A minibinder against a Bacteroidota response regulator

The target was a DNA-binding response regulator from Bacteroidota, with this sequence: MNNKNNILIVDSHPIFVEGIRTVFQNLKDVYIIADECDVDMAIEQTKNKRINLIIVEIIKNHEKVNNLITHLKSNSPHLKILLLLHLNYDGILNESLFNEATGIILRNSSKEEFLTAVNEVLINNTFYSKDVLQLIVQKFKLNHKKADVLSILSNREFQILKLICQEFSSQEIAEKLFISRRTVDTHRQHIIEKTKLKSIVGLIKFAIRNSIIDT

The design began from a 68-residue minibinder: SFLEKLGKNPFSQSHEVITKGTPEDLKELLKILAKSELTKDERFFYFIFKKIAKKENLFKKLKKKMSQ

Co-folded model of the target and the binder:
Amino acid sequence: MNNKNNILIVDSHPIFVEGIRTVFQNLKDVYIIADECDVDMAIEQTKNKRINLIIVEIIKNHEKVNNLITHLKSNSPHLKILLLLHLNYDGILNESLFNEATGIILRNSSKEEFLTAVNEVLINNTFYSKDVLQLIVQKFKLNHKKADVLSILSNREFQILKLICQEFSSQEIAEKLFISRRTVDTHRQHIIEKTKLKSIVGLIKFAIRNSIIDT
Amino acid sequence: SFLEKLGKNPFSQSHEVITKGTPEDLKELLKILAKSELTKDERFFYFIFKKIAKKENLFKKLKKKMSQ
């Protein structure tokens, strides 16, 4: 890779950052924030530079990363974003960063895949690794099952079904949702009519089969 | 076409459109979804599929994995 762009790398693992530096040994202006990057520090270090690409690890509490990217976009409107995802990442695929990212790969990707991803992202080509595409498909299939249930049940009925599966009584559900018990019982009756299931065991099995709840 | 049979929830047709359709079918579905009220999760997939629909090779990879 022969790239004269300013690349900001945000990753908390020094050995990983050392490997990235080896990959980028021909780059002149690389800002590597190897350790728990503080948003203010990254902003200050990049204040007078145009950043072409940010390569960033996504961990559970990534609020600081979101703030950094928002700031960088205000100064670098053509900023490319390559996300490094941990293999066991769950639940965060709903984050806006995934929609904004030009590329997404696993953090444990090979050196060759990493280089391919960087080269594709720098020319504004969307890059999703094979493993990331699999995660997107897995999440989509789960959401698709929930959408099928939502086409049968109203949003309120869906909320009540989830609480029924947690074994809350009608009175407890009414208190949690700030509605009357009679209203809860009406929704329960509609759930029964729509699902044709009269028992709590049947409703729990239905919810598990349709990925409404986890086992 | 798949889209002529859609009547109720256009997002719920995404799986069939991707697995049995073409990139052009997905692009037409995305036009319909752009005018629809989407949940947060549906909006996430809308933007992902919009990016994928622009790249035929990426669409083929998605279709293959979606069919598995």

The site on the target comprised a helical stretch from K130 to H144, the helical F98 and N99, and loop residues including L93, A101, N125, T126 and Y128. Below, residues numbered up to 68 belong to the binder and higher numbers to the target. All structures and effects described here are model predictions, untested by experiment.

The first mutant was L58->W, in binder helix 5, where the leucine rested against the target's T126 and Y128. Predicted binding was much weaker than for the starting design. No reliable binding arrangement emerged, so the cause is uncertain, though the bulky indole may have been hard to accommodate.

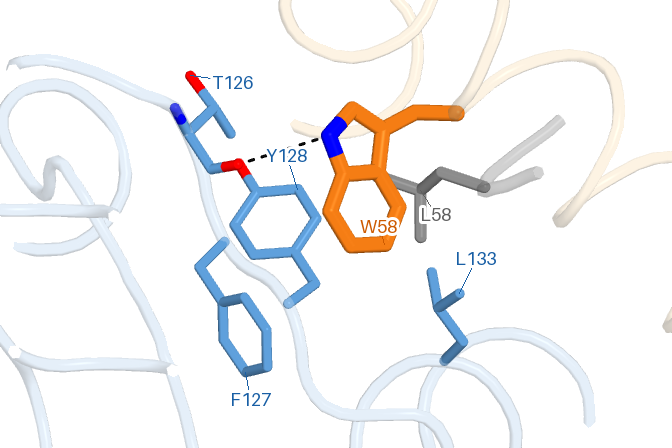
L58->W near target T126, F127, Y128 and L133, with the old side chain gray, the new one orange and target residues blue. The close-ups each come from a single predicted structure, whose polar contacts are dashed; only those that persist from model to model count as bonds in the text.

L58->Q replaced the same leucine with a polar side chain of similar size. This too made predicted binding much weaker, and the binder's placement was again uncertain. Losing nonpolar contact with T126 and Y128 may have unsettled this particular design.

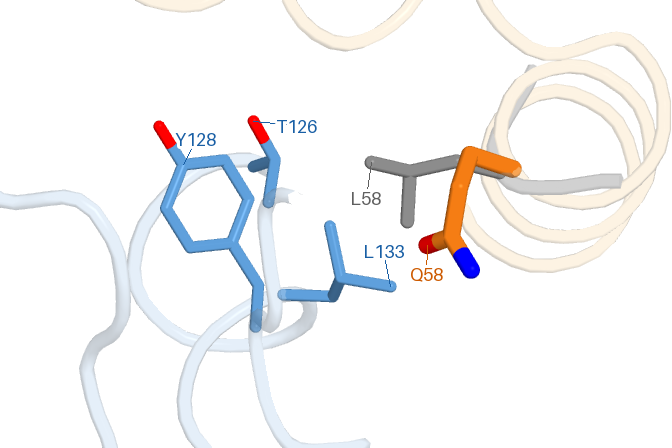
L58->Q laid onto the earlier design's pose, with target T126, Y128 and L133.

L58->S put a small polar residue in place of that leucine. Predicted binding was weaker. Serine only grazed T126, and the binder shifted, taking H15 and F49 off the target's F140 while L33 and E42 moved onto it. In the starting design, leucine seemed to help hold the binder in position.

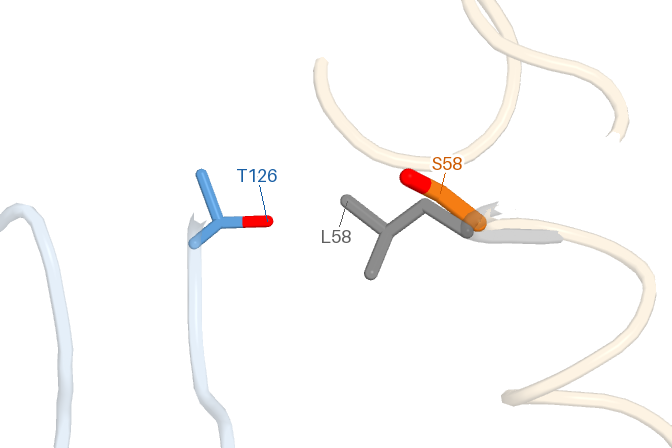
L58->S beside target T126, with the old binder laid onto the new pose.

F11->A + D41->P changed a helix 2 phenylalanine that lay on F140 and a helix 4 aspartate that brushed N143. The pair weakened predicted binding. A11 touched H144 instead of F140, while P41 still only brushed N143. The lost aromatic contact is a plausible cause, but an effect of proline on helix 4 could not be excluded.

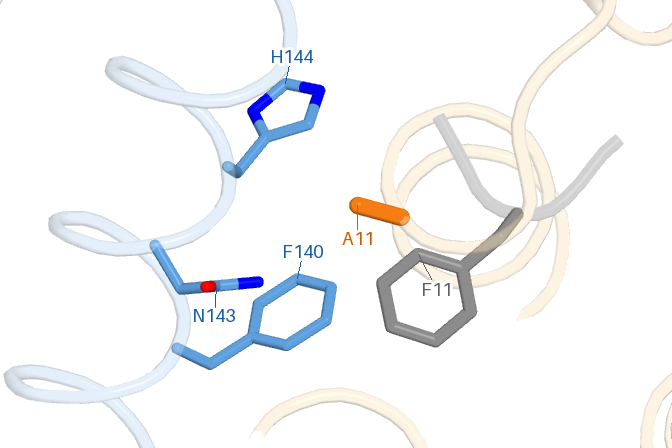
F11->A with target F140, N143 and H144.

K65->L altered a helix 5 lysine that lay against L133 and V137. Predicted binding became stronger, and this mutant became the running best. Leucine kept both contacts and added Q134. It probably suited this largely nonpolar patch because it offered a hydrocarbon surface without a charged tip that needs water.

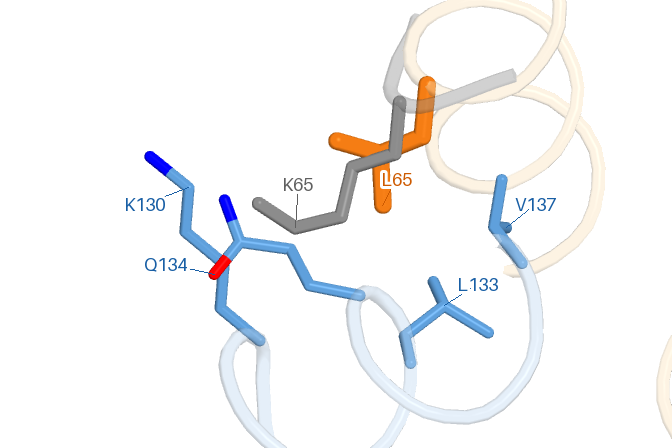
K65->L with target K130, L133, Q134 and V137.

F47->D + M66->L replaced a helix 4 phenylalanine touching E95 and N99 and a helix 5 methionine touching V137 and F140. Predicted binding was essentially unchanged, and neither mutation was kept. D47 formed a hydrogen bond with N99, and L66 preserved the methionine's contacts while reaching K141. Each substitute apparently suited its polar or nonpolar surroundings, although opposing effects could have cancelled.

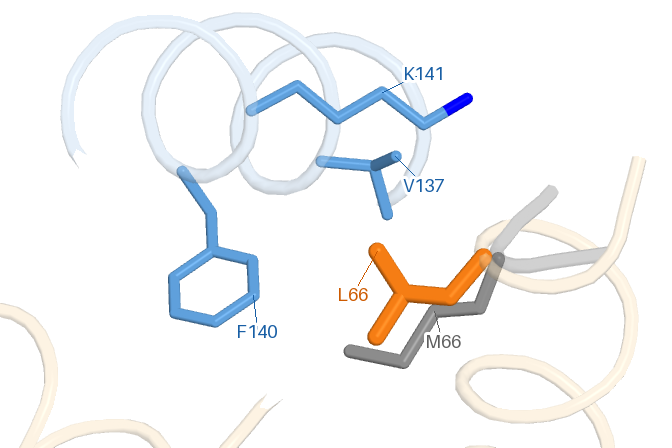
M66->L with target V137, F140 and K141.

In E42->A + L65->I, the helix 4 glutamate had only skimmed N143, whereas the leucine sat on L133, Q134 and V137. The result was much weaker predicted binding. A42 had no lasting contact with the target, and I65 touched the same residues as leucine, so the contacts do not account for so large a loss. Isoleucine branches close to the backbone and favors helices less, but its effect was not separated from that of removing the glutamate.

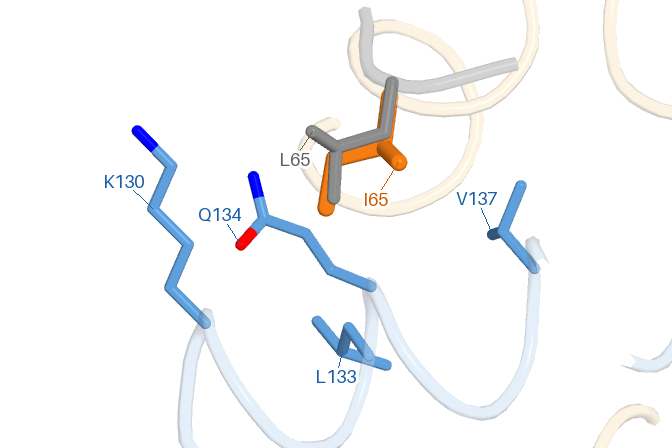
L65->I with target K130, L133, Q134 and V137.

L58->Q was then made in the running best, which carried L65 and in which L58 rested on T126 alone. Predicted binding stayed about level, and leucine was retained. Glutamine lay against T126, F127 and Y128 and formed a hydrogen bond to the Y128 backbone, while L65 lost touch with V137. A mutation that had been very costly was now tolerated, perhaps because L65 steadied helix 5 on the target.

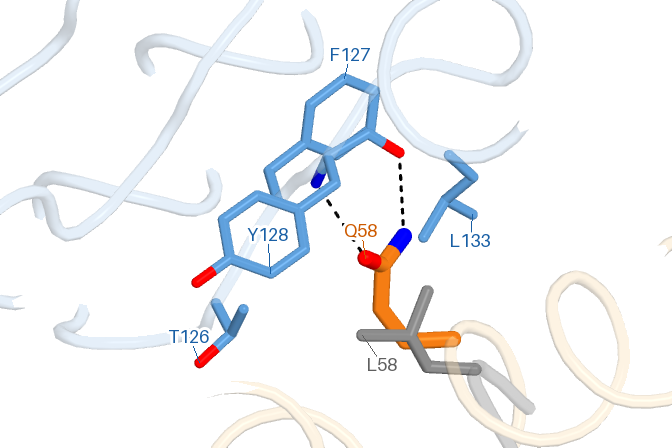
L58->Q with target T126, F127, Y128 and L133.

H15->F + F47->E changed a helix 2 histidine lying against F140 and H144, along with the phenylalanine beside E95 and N99. Predicted binding was stronger, and both mutations joined L65 in the running best. F15 packed against F140, and E47 made only glancing contact with N99. Elsewhere, F44 reached N99, the M66 backbone formed a hydrogen bond with K141, and L65 lost contact with V137. A less polar ring may be a better partner for F140, and glutamate may suit a position near water, but neither mutation was tried alone.

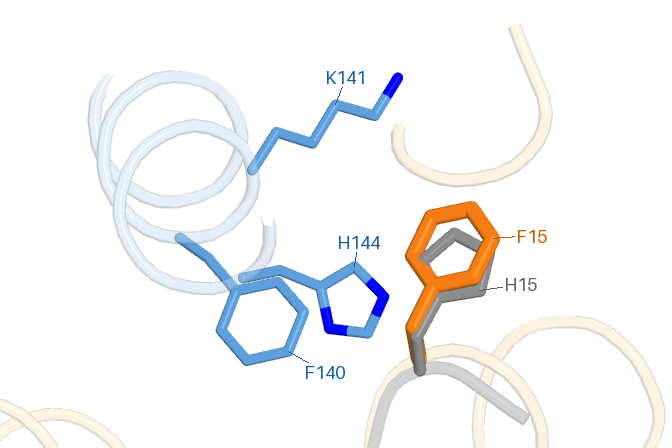
H15->F with target F140, K141 and H144.

K8->P + E16->Y involved a loop residue and a helix 2 residue, neither in sustained contact with the target. Predicted binding changed little, and the pair was not carried forward. The new side chains also stayed clear of the target. The binder did shift, bringing F11, D41 and F45 to H144 and taking F45 off N143, with no evident net benefit.

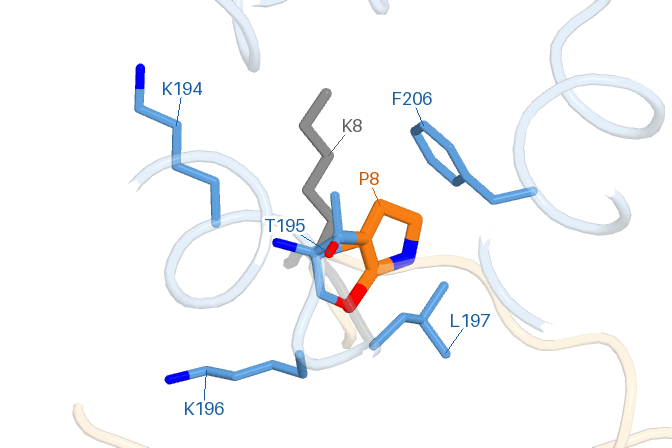
K8->P, with the old binder laid onto the new pose and target K194, T195, K196, L197 and F206 drawn.

F45->L + K55->V replaced a helix 4 phenylalanine spanning L93, I136, K139, F140 and N143, and a loop lysine hydrogen-bonded to N125. Predicted binding weakened. L45 no longer reached L93 or I136, and V55 lost N125 and merely grazed T126. A new salt bridge from D41 to K139 did not make up the difference. Leucine may have been too small to fill the ring's place, though the valine could also have contributed.

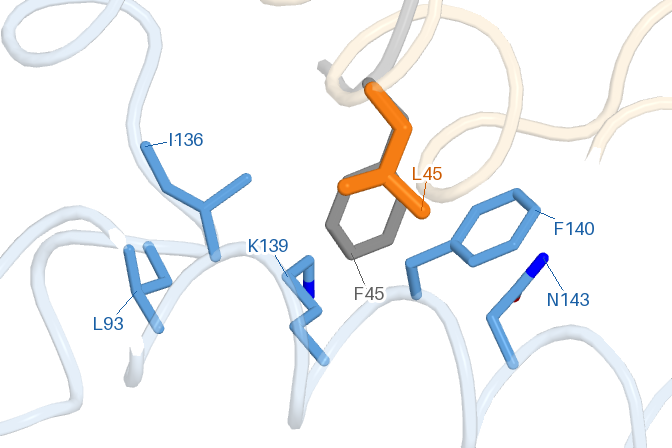
F45->L with target L93, I136, K139, F140 and N143.

S14->F + L58->Q changed a helix 2 serine touching F140 and the leucine on T126. There was no appreciable change in predicted binding, and the running best stood. F14 lay on F140, and Q58 again bonded to the Y128 backbone. F11 gained contact with N143, H144 and A147, but F44 left I92 and F45 left L93, so gains in one region may have been offset in another.

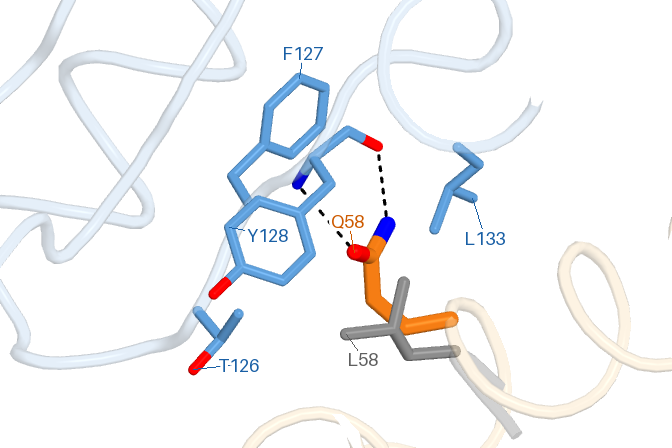
L58->Q with target T126, F127, Y128 and L133.

K55->N changed only the loop lysine bonded to N125. Predicted binding held steady, and lysine was kept. Asparagine lost the hydrogen bond and just brushed T126, suggesting that the bond was worth little. This points toward F45->L as the source of the earlier paired loss, although valine and asparagine need not behave alike.

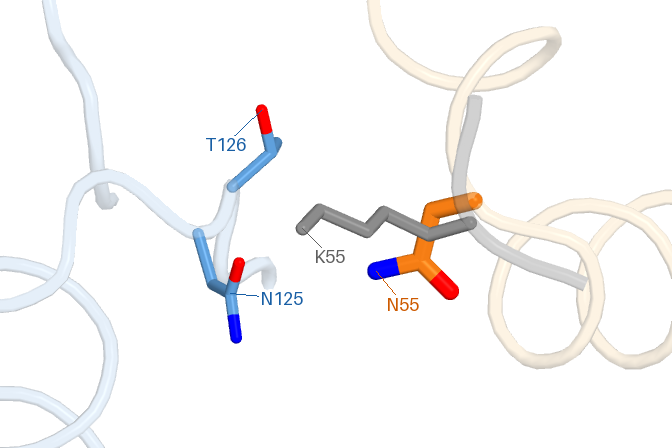
K55->N with target N125 and T126.

F49->W enlarged a helix 4 ring that rested on F140. Predicted binding was about the same, and the mutation was not adopted. Tryptophan reached I136 as well as F140, while K55 came away from N125. There was apparently room for a larger ring but no clear reward for it.

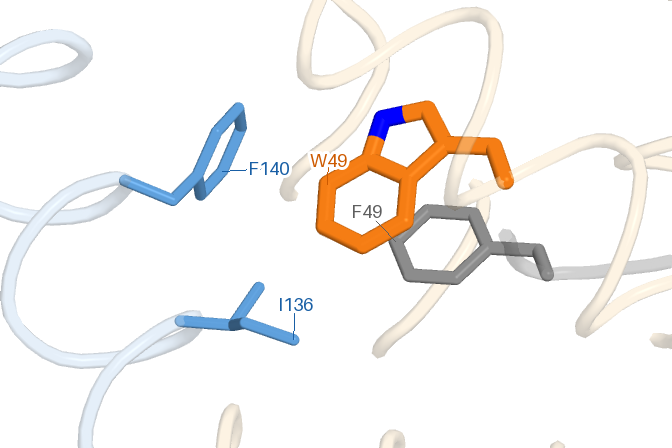
F49->W with target I136 and F140.

I48->P + K51->T altered two helix 4 residues: the isoleucine sat against F98, Y128 and I136, and the lysine formed hydrogen bonds to the backbone of N99 and A101. Predicted binding was much weaker. P48 lost Y128, and T51 bonded to N99 and Y128 but no longer to A101. F44 also left I92 and F98, and F11 left F140. Proline lacks the amide hydrogen that a helix needs and may have distorted this central one, but the loss of lysine's long reach could matter too.

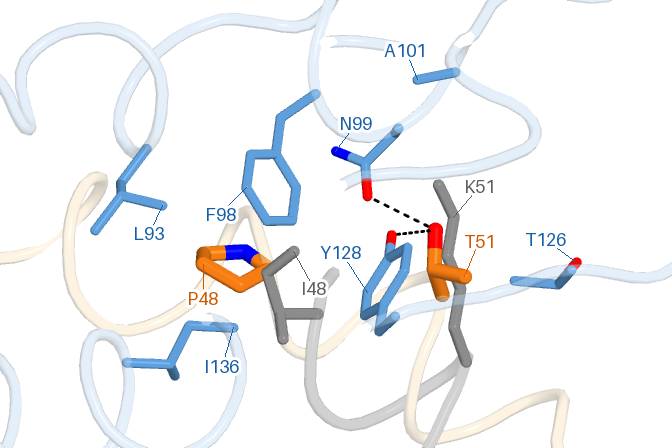
I48->P + K51->T with target L93, F98, N99, A101, T126, Y128 and I136.

G7->P replaced a loop glycine that had no persistent contact with the target. Predicted binding was unaffected, and glycine stayed. Proline made no steady contact either, and the loop seemed to tolerate its rigidity.

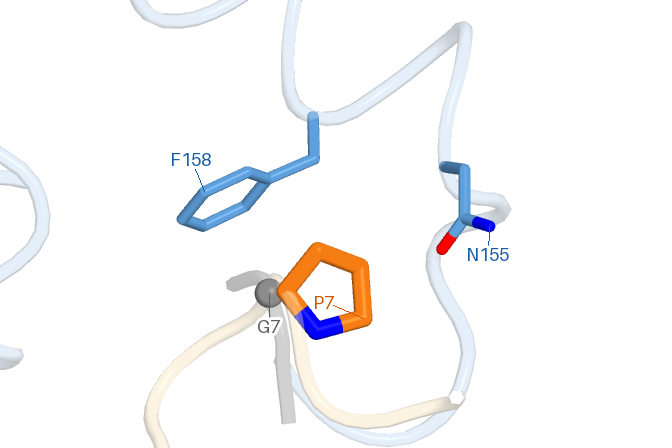
G7->P, with the old binder laid onto the new pose and target N155 and F158 drawn.

The best design overall carried H15->F + F47->E + K65->L. Its predicted binding was much stronger than that of the starting design, and its interface was modelled with confidence. Its sequence was: SFLEKLGKNPFSQSFEVITKGTPEDLKELLKILAKSELTKDERFFYEIFKKIAKKENLFKKLKKLMSQ

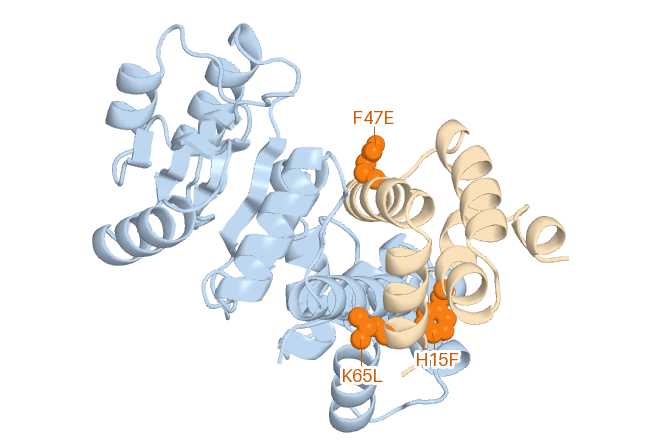
The final complex, with the target pale blue, the binder pale orange and side chains that differ from the start as orange spheres.

For this target, the predictions favor a binder that surrounds F140 with nonpolar side chains, here F11, F15, F45, F49 and M66. Helix 4 supplies the center of the interface, with aromatic rings at 44 and 45 reaching L93 and its neighbors, and branched hydrocarbon side chains at 48 and 52 against Y128. Position 65, beside L133, favors leucine over lysine. Polar contacts complete the site, including those from K51 to the N99 and A101 backbone and from D41 to N143. Position 47 can be acidic, position 55 need not bond to N125, and position 58 accepts leucine or, in designs with L65, glutamine.

The predictions argue against tryptophan or serine at 58, at least in the starting design. On the less certain evidence of paired mutations, they also disfavor smaller side chains at 11 and 45, proline in helix 4, threonine at 51, and isoleucine at 65 together with alanine at 42. Added contacts alone were no guarantee of stronger predicted binding.